A helical surface rich in alanine poses an awkward problem for molecular recognition. Its methyl groups offer little to grip, its backbone is largely occupied with its own hydrogen bonds, and any charged side chains around it are already well served by water. Such a site, on a bacterial four helix bundle protein, was the target of the nanobody examined here.

Target sequence: MGAEIRSHRDLRVWQLGMDLAEKIYAVTAAFPRDELYGLTSQLRRAATSIPANIAEGNARHSTREYARHISIALGSLCEVETFLELSQRLKYGDAHAIAQSLTQLAGEGRMLRGLHKSLLTKLRPTTGPNHQPPATSHQPPATSHQPPATSH

Starting nanobody: QVQLQESGGGLVQPGGSLRLSCAASGFTRDIYAMGWFRQAPGKEREFVAASFVKFGVTNYADSVKGRFTISTDNAKNTVYLQMNSLNSGDTAVYYCAATTRYVNDYGDSRQYSYWGQGTQVTVSS

Computed backbone of the complex, before any changes:
Amino acid sequence: MGAEIRSHRDLRVWQLGMDLAEKIYAVTAAFPRDELYGLTSQLRRAATSIPANIAEGNARHSTREYARHISIALGSLCEVETFLELSQRLKYGDAHAIAQSLTQLAGEGRMLRGLHKSLLTKLRPTTGPNHQPPATSHQPPATSHQPPATSH
Amino acid sequence: QVQLQESGGGLVQPGGSLRLSCAASGFTRDIYAMGWFRQAPGKEREFVAASFVKFGVTNYADSVKGRFTISTDNAKNTVYLQMNSLNSGDTAVYYCAATTRYVNDYGDSRQYSYWGQGTQVTVSS
Repeated sequence: MGAEIRSHRDLRVWQLGMDLAEKIYAVTAAFPRDELYGLTSQLRRAATSIPANIAEGNARHSTREYARHISIALGSLCEVETFLELSQRLKYGDAHAIAQSLTQLAGEGRMLRGLHKSLLTKLRPTTGPNHQPPATSHQPPATSHQPPATSH
Repeated sequence: QVQLQESGGGLVQPGGSLRLSCAASGFTRDIYAMGWFRQAPGKEREFVAASFVKFGVTNYADSVKGRFTISTDNAKNTVYLQMNSLNSGDTAVYYCAATTRYVNDYGDSRQYSYWGQGTQVTVSS
């Protein structure tokens, strides 16, 4: 009698993103106090953005919006990678925990890229009788256009 | 009732080793972080080492890096401090501390809600 509602909590990519964000909070708690509003703040903002955008994208009823939020999450993942590698060069925090976090990030990145590719595939229009390059063309009502810039 | 019970303190010669233990009981929420602070007579309590229990993330005071190692047994809610190469500057009462709340600075004693009664470590020849 009721409809089944799936939430972002069922997504492995979200669950792992939450675990990673929690670990980043633990890792950065060991950073110098002078970094509280510097590198610590930047890492925490980027790390929390990953699961937040997965959840927001999942809640949208549009595949296009979902794909856009996953792209934002991937950007934040790259920020976290960059800041963790910087932390290693500065010798901040627990070096072993940072290395483990980078490994977890790589796994999360593979899952996010796989999800992003899957969503973009759903956005590709089926072959039609005629197709114009979209750079200056109007959108058809069915919203044809190109994440793939070139046909293969 | 929440309790932290330290053990393993004692008298040791310079260069010697001791292992401190702290058993946590009575917690109804997951422990976020456990750590060790110490206080020598007439001095302020100072940070020694801490662990974010879930992920095993550790931090050490500069004065003990390379000599002390913190570890945890999560199944027993117990934290250990292995102290090697002890010197007279390590003489103090060592306190176990814990919190069930998020910690943004392991070295800030004000972020730890629960404290043990302390165990004495004395390094003398």

Residues are numbered sequentially along each chain, not by an antibody convention. Every structure and every effect on binding described here was predicted by computation, not measured.

At the outset, the nanobody's CDR2 loop lay along the target helix from Glu22 to Ala30 and reached Asp94 and Ala97, while CDR3 met Tyr25, Ala29, Ala30 and Arg33. Each trial made substitutions in the nanobody and was judged against the parent, the best design up to that point.

The first trial changed lysine 54 to valine in CDR2, where the lysine had packed against the target's Glu22 and formed a salt bridge with it. The substitution was expected to reduce affinity greatly, and the variant could not be placed reliably on the target. Valine is short and uncharged, so loss of the ion pair was a likely cause.

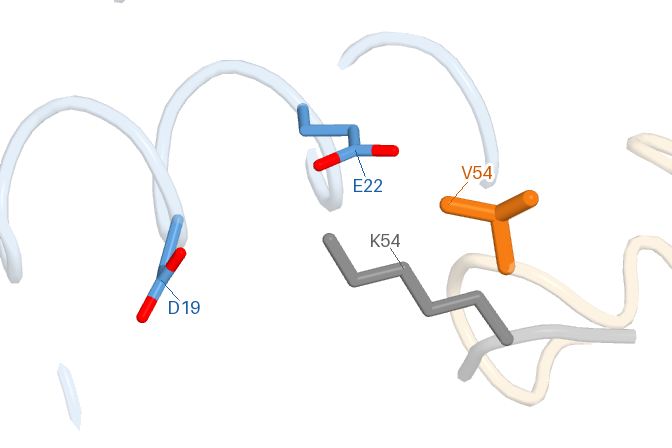
Lysine 54 to valine, laid onto the parent's pose near Asp19 and Glu22, with the old side chain gray, the new one orange and target residues blue. The close-ups each come from a single predicted structure, whose polar contacts are dashed; some don't hold up in repeat predictions, and the text doesn't count them.

Trial 2 changed arginine 101 to glutamate, at a CDR3 position with no steady target contact. This was computed to be unfavorable, and the binding mode became uncertain. The contacts did not explain why, although reversing a charge could have disturbed the loop.

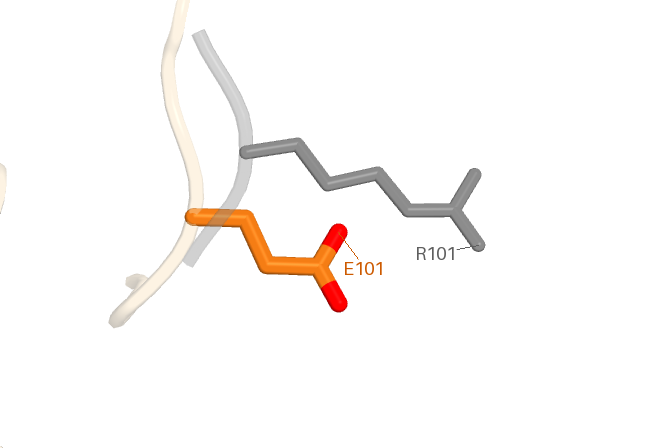
Arginine 101 to glutamate, with no target residue close enough to be drawn.

In trial 3, tyrosine 32 to leucine replaced a CDR1 ring that only grazed the target's Glu22. A large enhancement of affinity was expected, and the variant became the parent. Leu32 made no lasting contact with the target, but the nanobody's Tyr106 gained a hydrogen bond to the backbone of Ala26. The benefit was therefore probably indirect, perhaps a small change in how the loops settled.

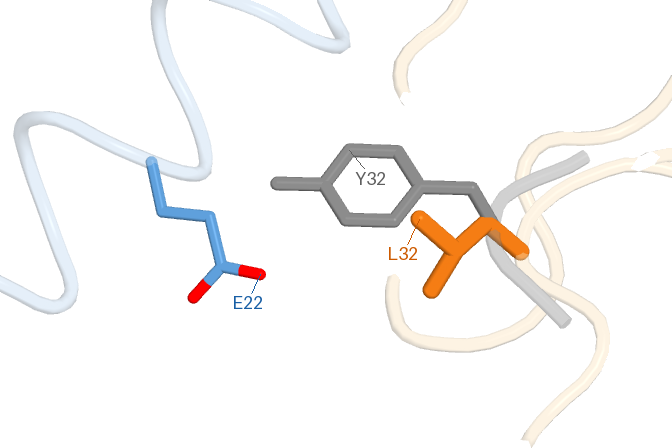
Tyrosine 32 to leucine, with the target's Glu22.

Trial 4 combined asparagine 59 to tyrosine in CDR2 with aspartate 105 to threonine in CDR3. The asparagine had rested on the target's Ala30. The aspartate, salt-bridged to Arg33 in the starting design, only brushed Ala29 and Arg33 in the parent. The pair was computed to be strongly unfavorable. Yet Tyr59 still packed on Ala30, Thr105 packed on Arg33, the nanobody's Asn104 reached Leu36 and hydrogen-bonded to Arg44, and its Tyr106 gained a backbone-to-backbone hydrogen bond with Ala29. These added contacts did not account for the loss, which could not be assigned to either substitution.

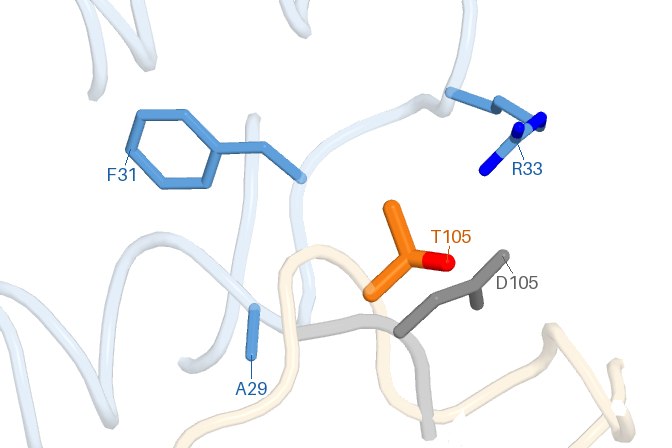
Aspartate 105 to threonine, with the target's Ala29, Phe31 and Arg33.

Phenylalanine 55 to leucine and asparagine 104 to phenylalanine came together in trial 5. The CDR2 ring had lain against the target's Glu22 and Lys23, while the CDR3 asparagine made glancing contact with Ala29 and Arg44. Affinity was expected to fall sharply, and no dependable pose emerged. Leucine may have covered the aliphatic stems of the charged residues less well, or the new ring may have crowded CDR3.

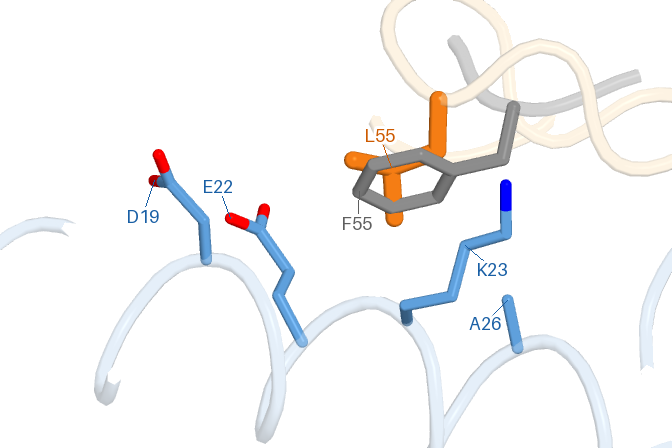
Phenylalanine 55 to leucine, with the target's Asp19, Glu22, Lys23 and Ala26.

Trial 6 paired phenylalanine 52 to leucine, at a CDR2 position packed on the target's Ala26, with asparagine 104 to tyrosine, at the edge of Ala29 and Arg44. The computed effect was highly unfavorable, with no well-defined complex. An aromatic residue at 104 had again accompanied a loss, though again alongside another substitution.

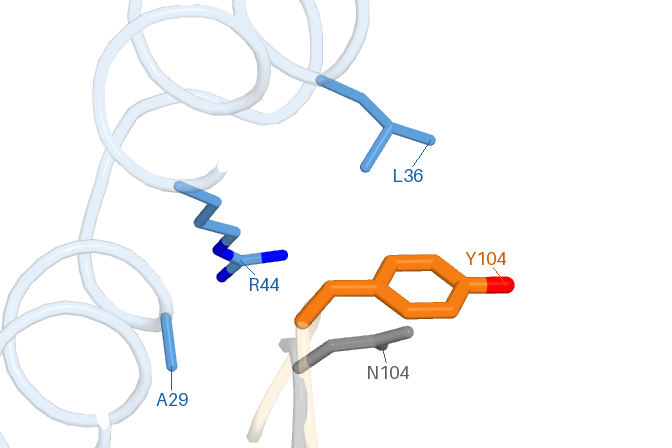
Asparagine 104 to tyrosine, with the target's Ala29, Leu36 and Arg44.

Trial 7 changed glutamine 111 to leucine in CDR3, where the glutamine had no persistent contact with the target. This was expected to reduce affinity substantially, and the nanobody's placement became doubtful. No interface contact explained it; the polar side chain may have helped to shape the loop.

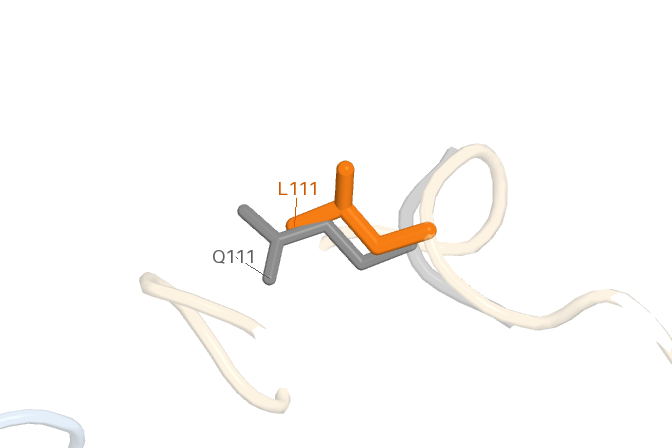
Glutamine 111 to leucine, with no target residue near enough to be shown.

In trial 8, phenylalanine 52 to asparagine exchanged the ring on the target's Ala26 for a small amide. The substitution was computed to be very unfavorable and left no reliable pose. In this parent, the ring presumably supplied nonpolar contact that the rest of the interface could not spare.

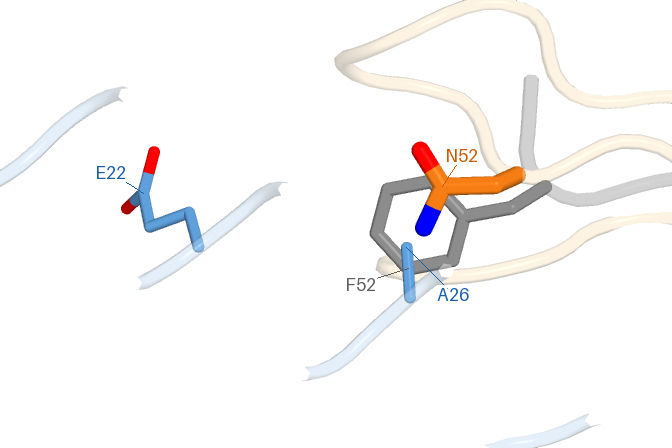
Phenylalanine 52 to asparagine, with the target's Glu22 and Ala26.

Trial 9 joined phenylalanine 52 to leucine with valine 57 to tyrosine. Both original residues touched the target's Ala26, and the valine also fitted against Val27 and Ala97. A steep reduction in affinity was expected, and the binding mode was unresolved. Tyrosine may have been too large for the valine's niche, but Leu52, present in the earlier loss of trial 6, could equally have been responsible.

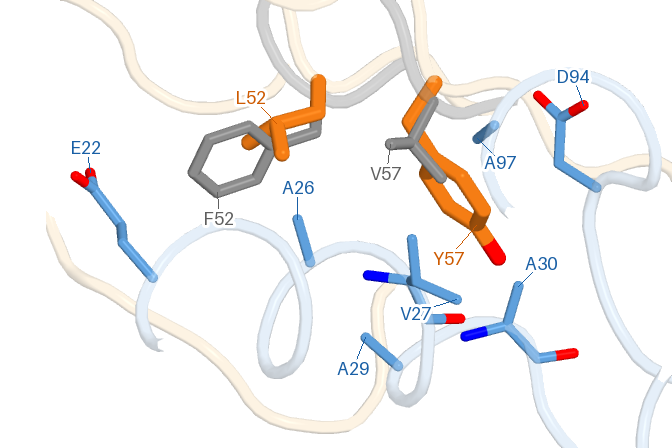
Valine 57 to tyrosine and phenylalanine 52 to leucine, laid onto the parent's pose, with the target's Glu22, Ala26, Val27, Ala29, Ala30, Asp94 and Ala97.

Trial 10 made two substitutions, phenylalanine 52 to asparagine over the target's Ala26 and aspartate 105 to isoleucine at the fringe of Ala29 and Arg33. Together they were computed to be strongly favorable, and this variant became the parent. Asn52 packed on Ala26, and Ile105 packed on Arg33 and Leu36. The nanobody's Asn104 now hydrogen-bonded to Arg44 through both backbone and side chain, while the backbone of Tyr106 bonded to that of Ala29.

Only Ile105 distinguished this design from that of trial 8, so it was what reversed the outcome in the presence of Asn52. Its hydrocarbon side chain plausibly suited leucine and the stem of arginine, securing CDR3 enough to make the ring at 52 dispensable. Whether Asn52 helped or was merely tolerated remained unknown, since Ile105 was never tried with Phe52.

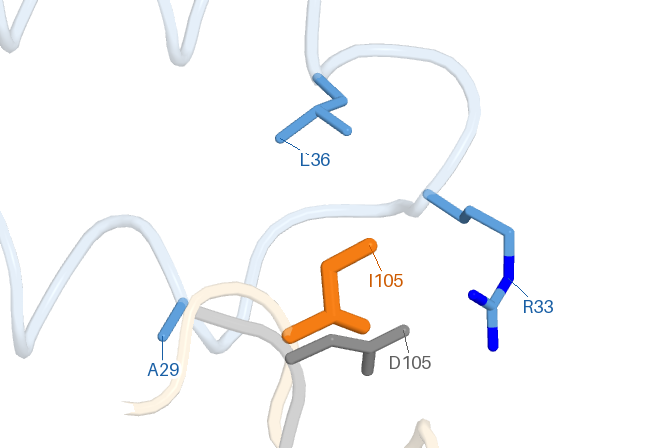
Aspartate 105 to isoleucine, with the target's Ala29, Arg33 and Leu36.

Trial 11 changed tyrosine 106 to threonine. This CDR3 tyrosine covered the target's Ala29 and Ala30 and hydrogen-bonded to the backbones of Ala26 and Ala29. Its replacement was expected to reduce affinity markedly, and no trustworthy pose remained. Threonine retains a hydroxyl but probably lacked both the reach to deliver it to Ala26 and the flat face needed to cover the methyl groups.

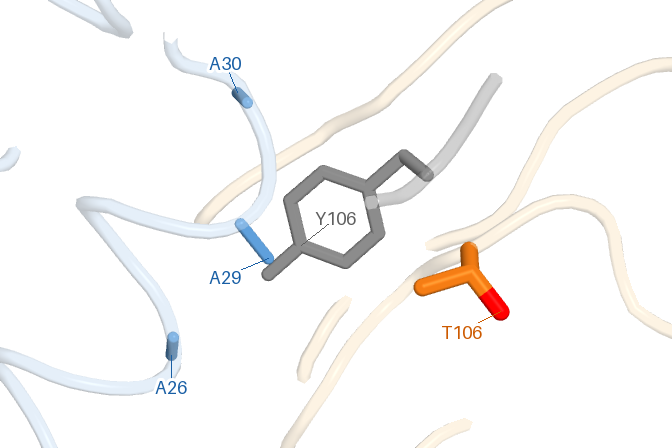
Tyrosine 106 to threonine, with the target's Ala26, Ala29 and Ala30.

Threonine 58 to leucine, in trial 12, altered a CDR2 residue that hydrogen-bonded to the target's Asp94 through both its backbone and its hydroxyl. The computed effect was essentially neutral, and the parent was kept. Leu58 preserved the backbone bond, which suggested that the hydroxyl's exposed bond was worth little in competition with water.

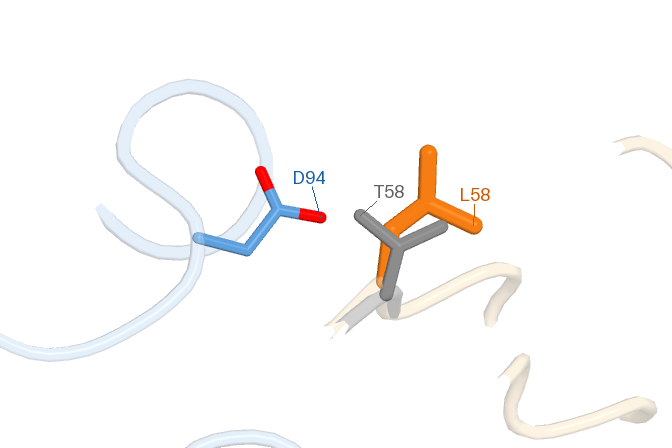
Threonine 58 to leucine, with the target's Asp94.

Trial 13 changed asparagine 59 to phenylalanine. In this parent, the asparagine both packed on the target's Ala30 and hydrogen-bonded to its backbone. The change was computed to be severely unfavorable. Phe59 packed on Ala29 and Ala30 but could not form the hydrogen bond. Together with the tyrosine of trial 4, this suggested that a compact amide suited the position better than a ring.

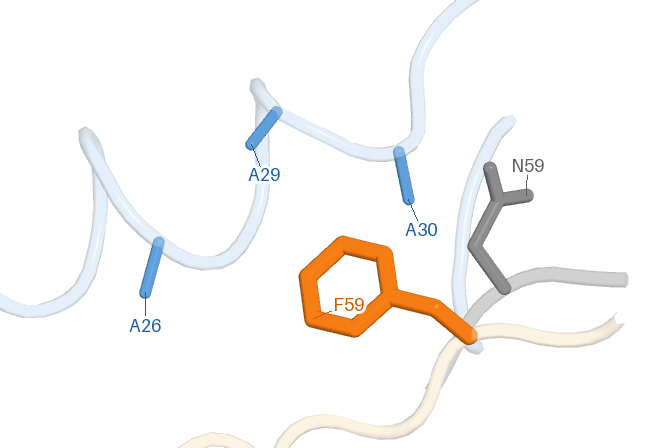
Asparagine 59 to phenylalanine, with the target's Ala26, Ala29 and Ala30.

In trial 14, tyrosine 102 to arginine replaced a CDR3 residue that packed on the target's Tyr25 and hydrogen-bonded to its backbone. Affinity was expected to stay about the same, so the parent stood. Arg102 still packed on Tyr25, although it lost the hydrogen bond and brought positive charge near Arg44. Packing by a long side chain was apparently sufficient here.

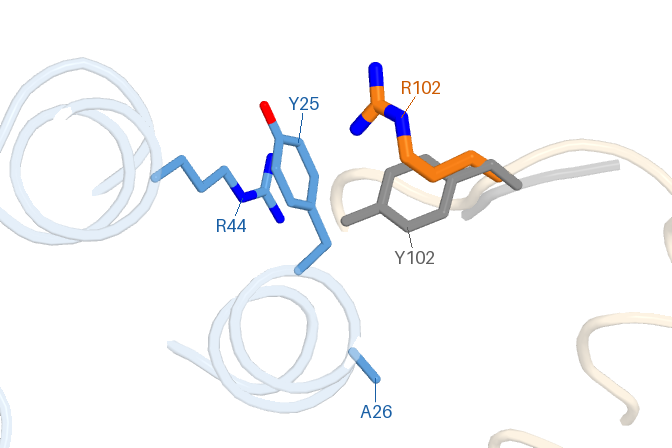
Tyrosine 102 to arginine, with the target's Tyr25, Ala26 and Arg44.

Trial 15, leucine 32 to tyrosine, restored the original CDR1 residue where leucine had no steady target contact. It was computed to make little difference and was not carried forward. Tyr32 lightly touched Ala26, while the nanobody's Asn52 lost its packing there. The large advantage of leucine in trial 3 thus seemed to depend on context, having faded once positions 52 and 105 had changed.

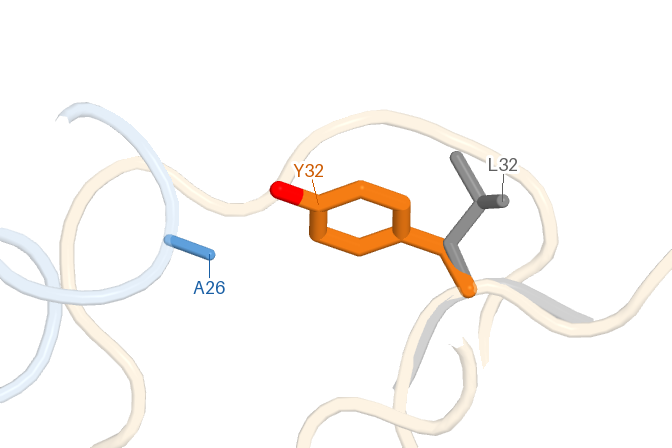
Leucine 32 to tyrosine, with the target's Ala26.

Trial 16 combined asparagine 104 to histidine with tyrosine 106 to lysine. The asparagine had hydrogen-bonded to the target's Arg44, and the tyrosine had engaged Ala26, Ala29 and Ala30. The pair was expected to reduce affinity drastically, and the complex could not be modelled with confidence. Losing Tyr106 might have sufficed, given trial 11, so the effect of histidine was unresolved.

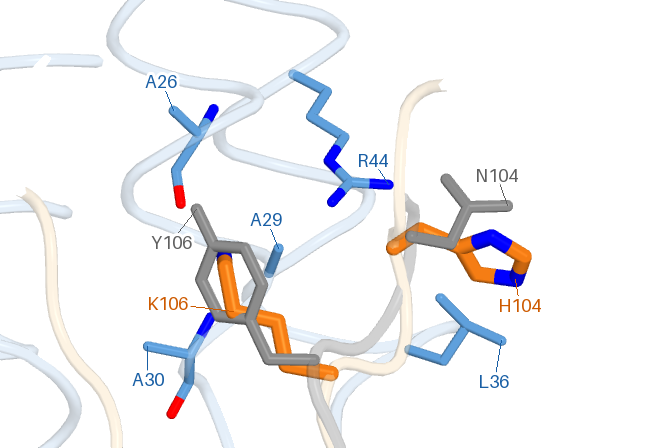
Tyrosine 106 to lysine and asparagine 104 to histidine, laid onto the parent's pose, with the target's Ala26, Ala29, Ala30, Leu36 and Arg44.

The best design overall was that of trial 10, carrying tyrosine 32 to leucine, phenylalanine 52 to asparagine and aspartate 105 to isoleucine. It was computed to be far more favorable than the start, with a confidently modelled interface. The target's Arg33 formed a salt bridge with the nanobody's Asp108, although the like charge of the nanobody's Arg110 also lay nearby.

Final nanobody: QVQLQESGGGLVQPGGSLRLSCAASGFTRDILAMGWFRQAPGKEREFVAASNVKFGVTNYADSVKGRFTISTDNAKNTVYLQMNSLNSGDTAVYYCAATTRYVNIYGDSRQYSYWGQGTQVTVSS

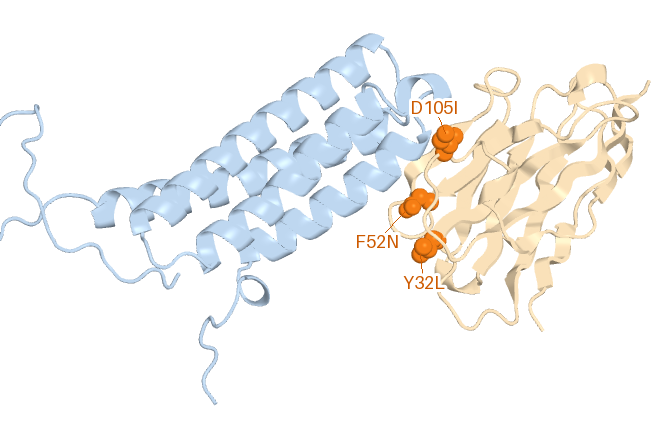
The final complex, with the target pale blue, the nanobody pale orange and the side chains that differ from the start as orange spheres.

For this target, the predictions favored covering the alanine patch while hydrogen-bonding to the backbone beneath it, with tyrosine at nanobody position 106 and a compact amide at 59. Around that center, they favored lysine at 54 opposite Glu22 and hydrophobic isoleucine at 105 against Arg33 and Leu36. They also supported keeping Phe55 on Glu22 and Lys23, Val57 against Val27 and Ala97, and Asn104 at Arg44, though these were only ever changed in pairs. Positions 58 and 102 tolerated replacements that preserved the backbone bond to Asp94 and the packing on Tyr25, respectively, while the preferences at 32 and 52 depended on the rest of the design. The predictions argued against shortening 54 or 106, placing a ring at 59, removing the ring at 52 without support from Ile105, and assuming that CDR3 residues away from the target, such as Arg101 and Gln111, were free to change.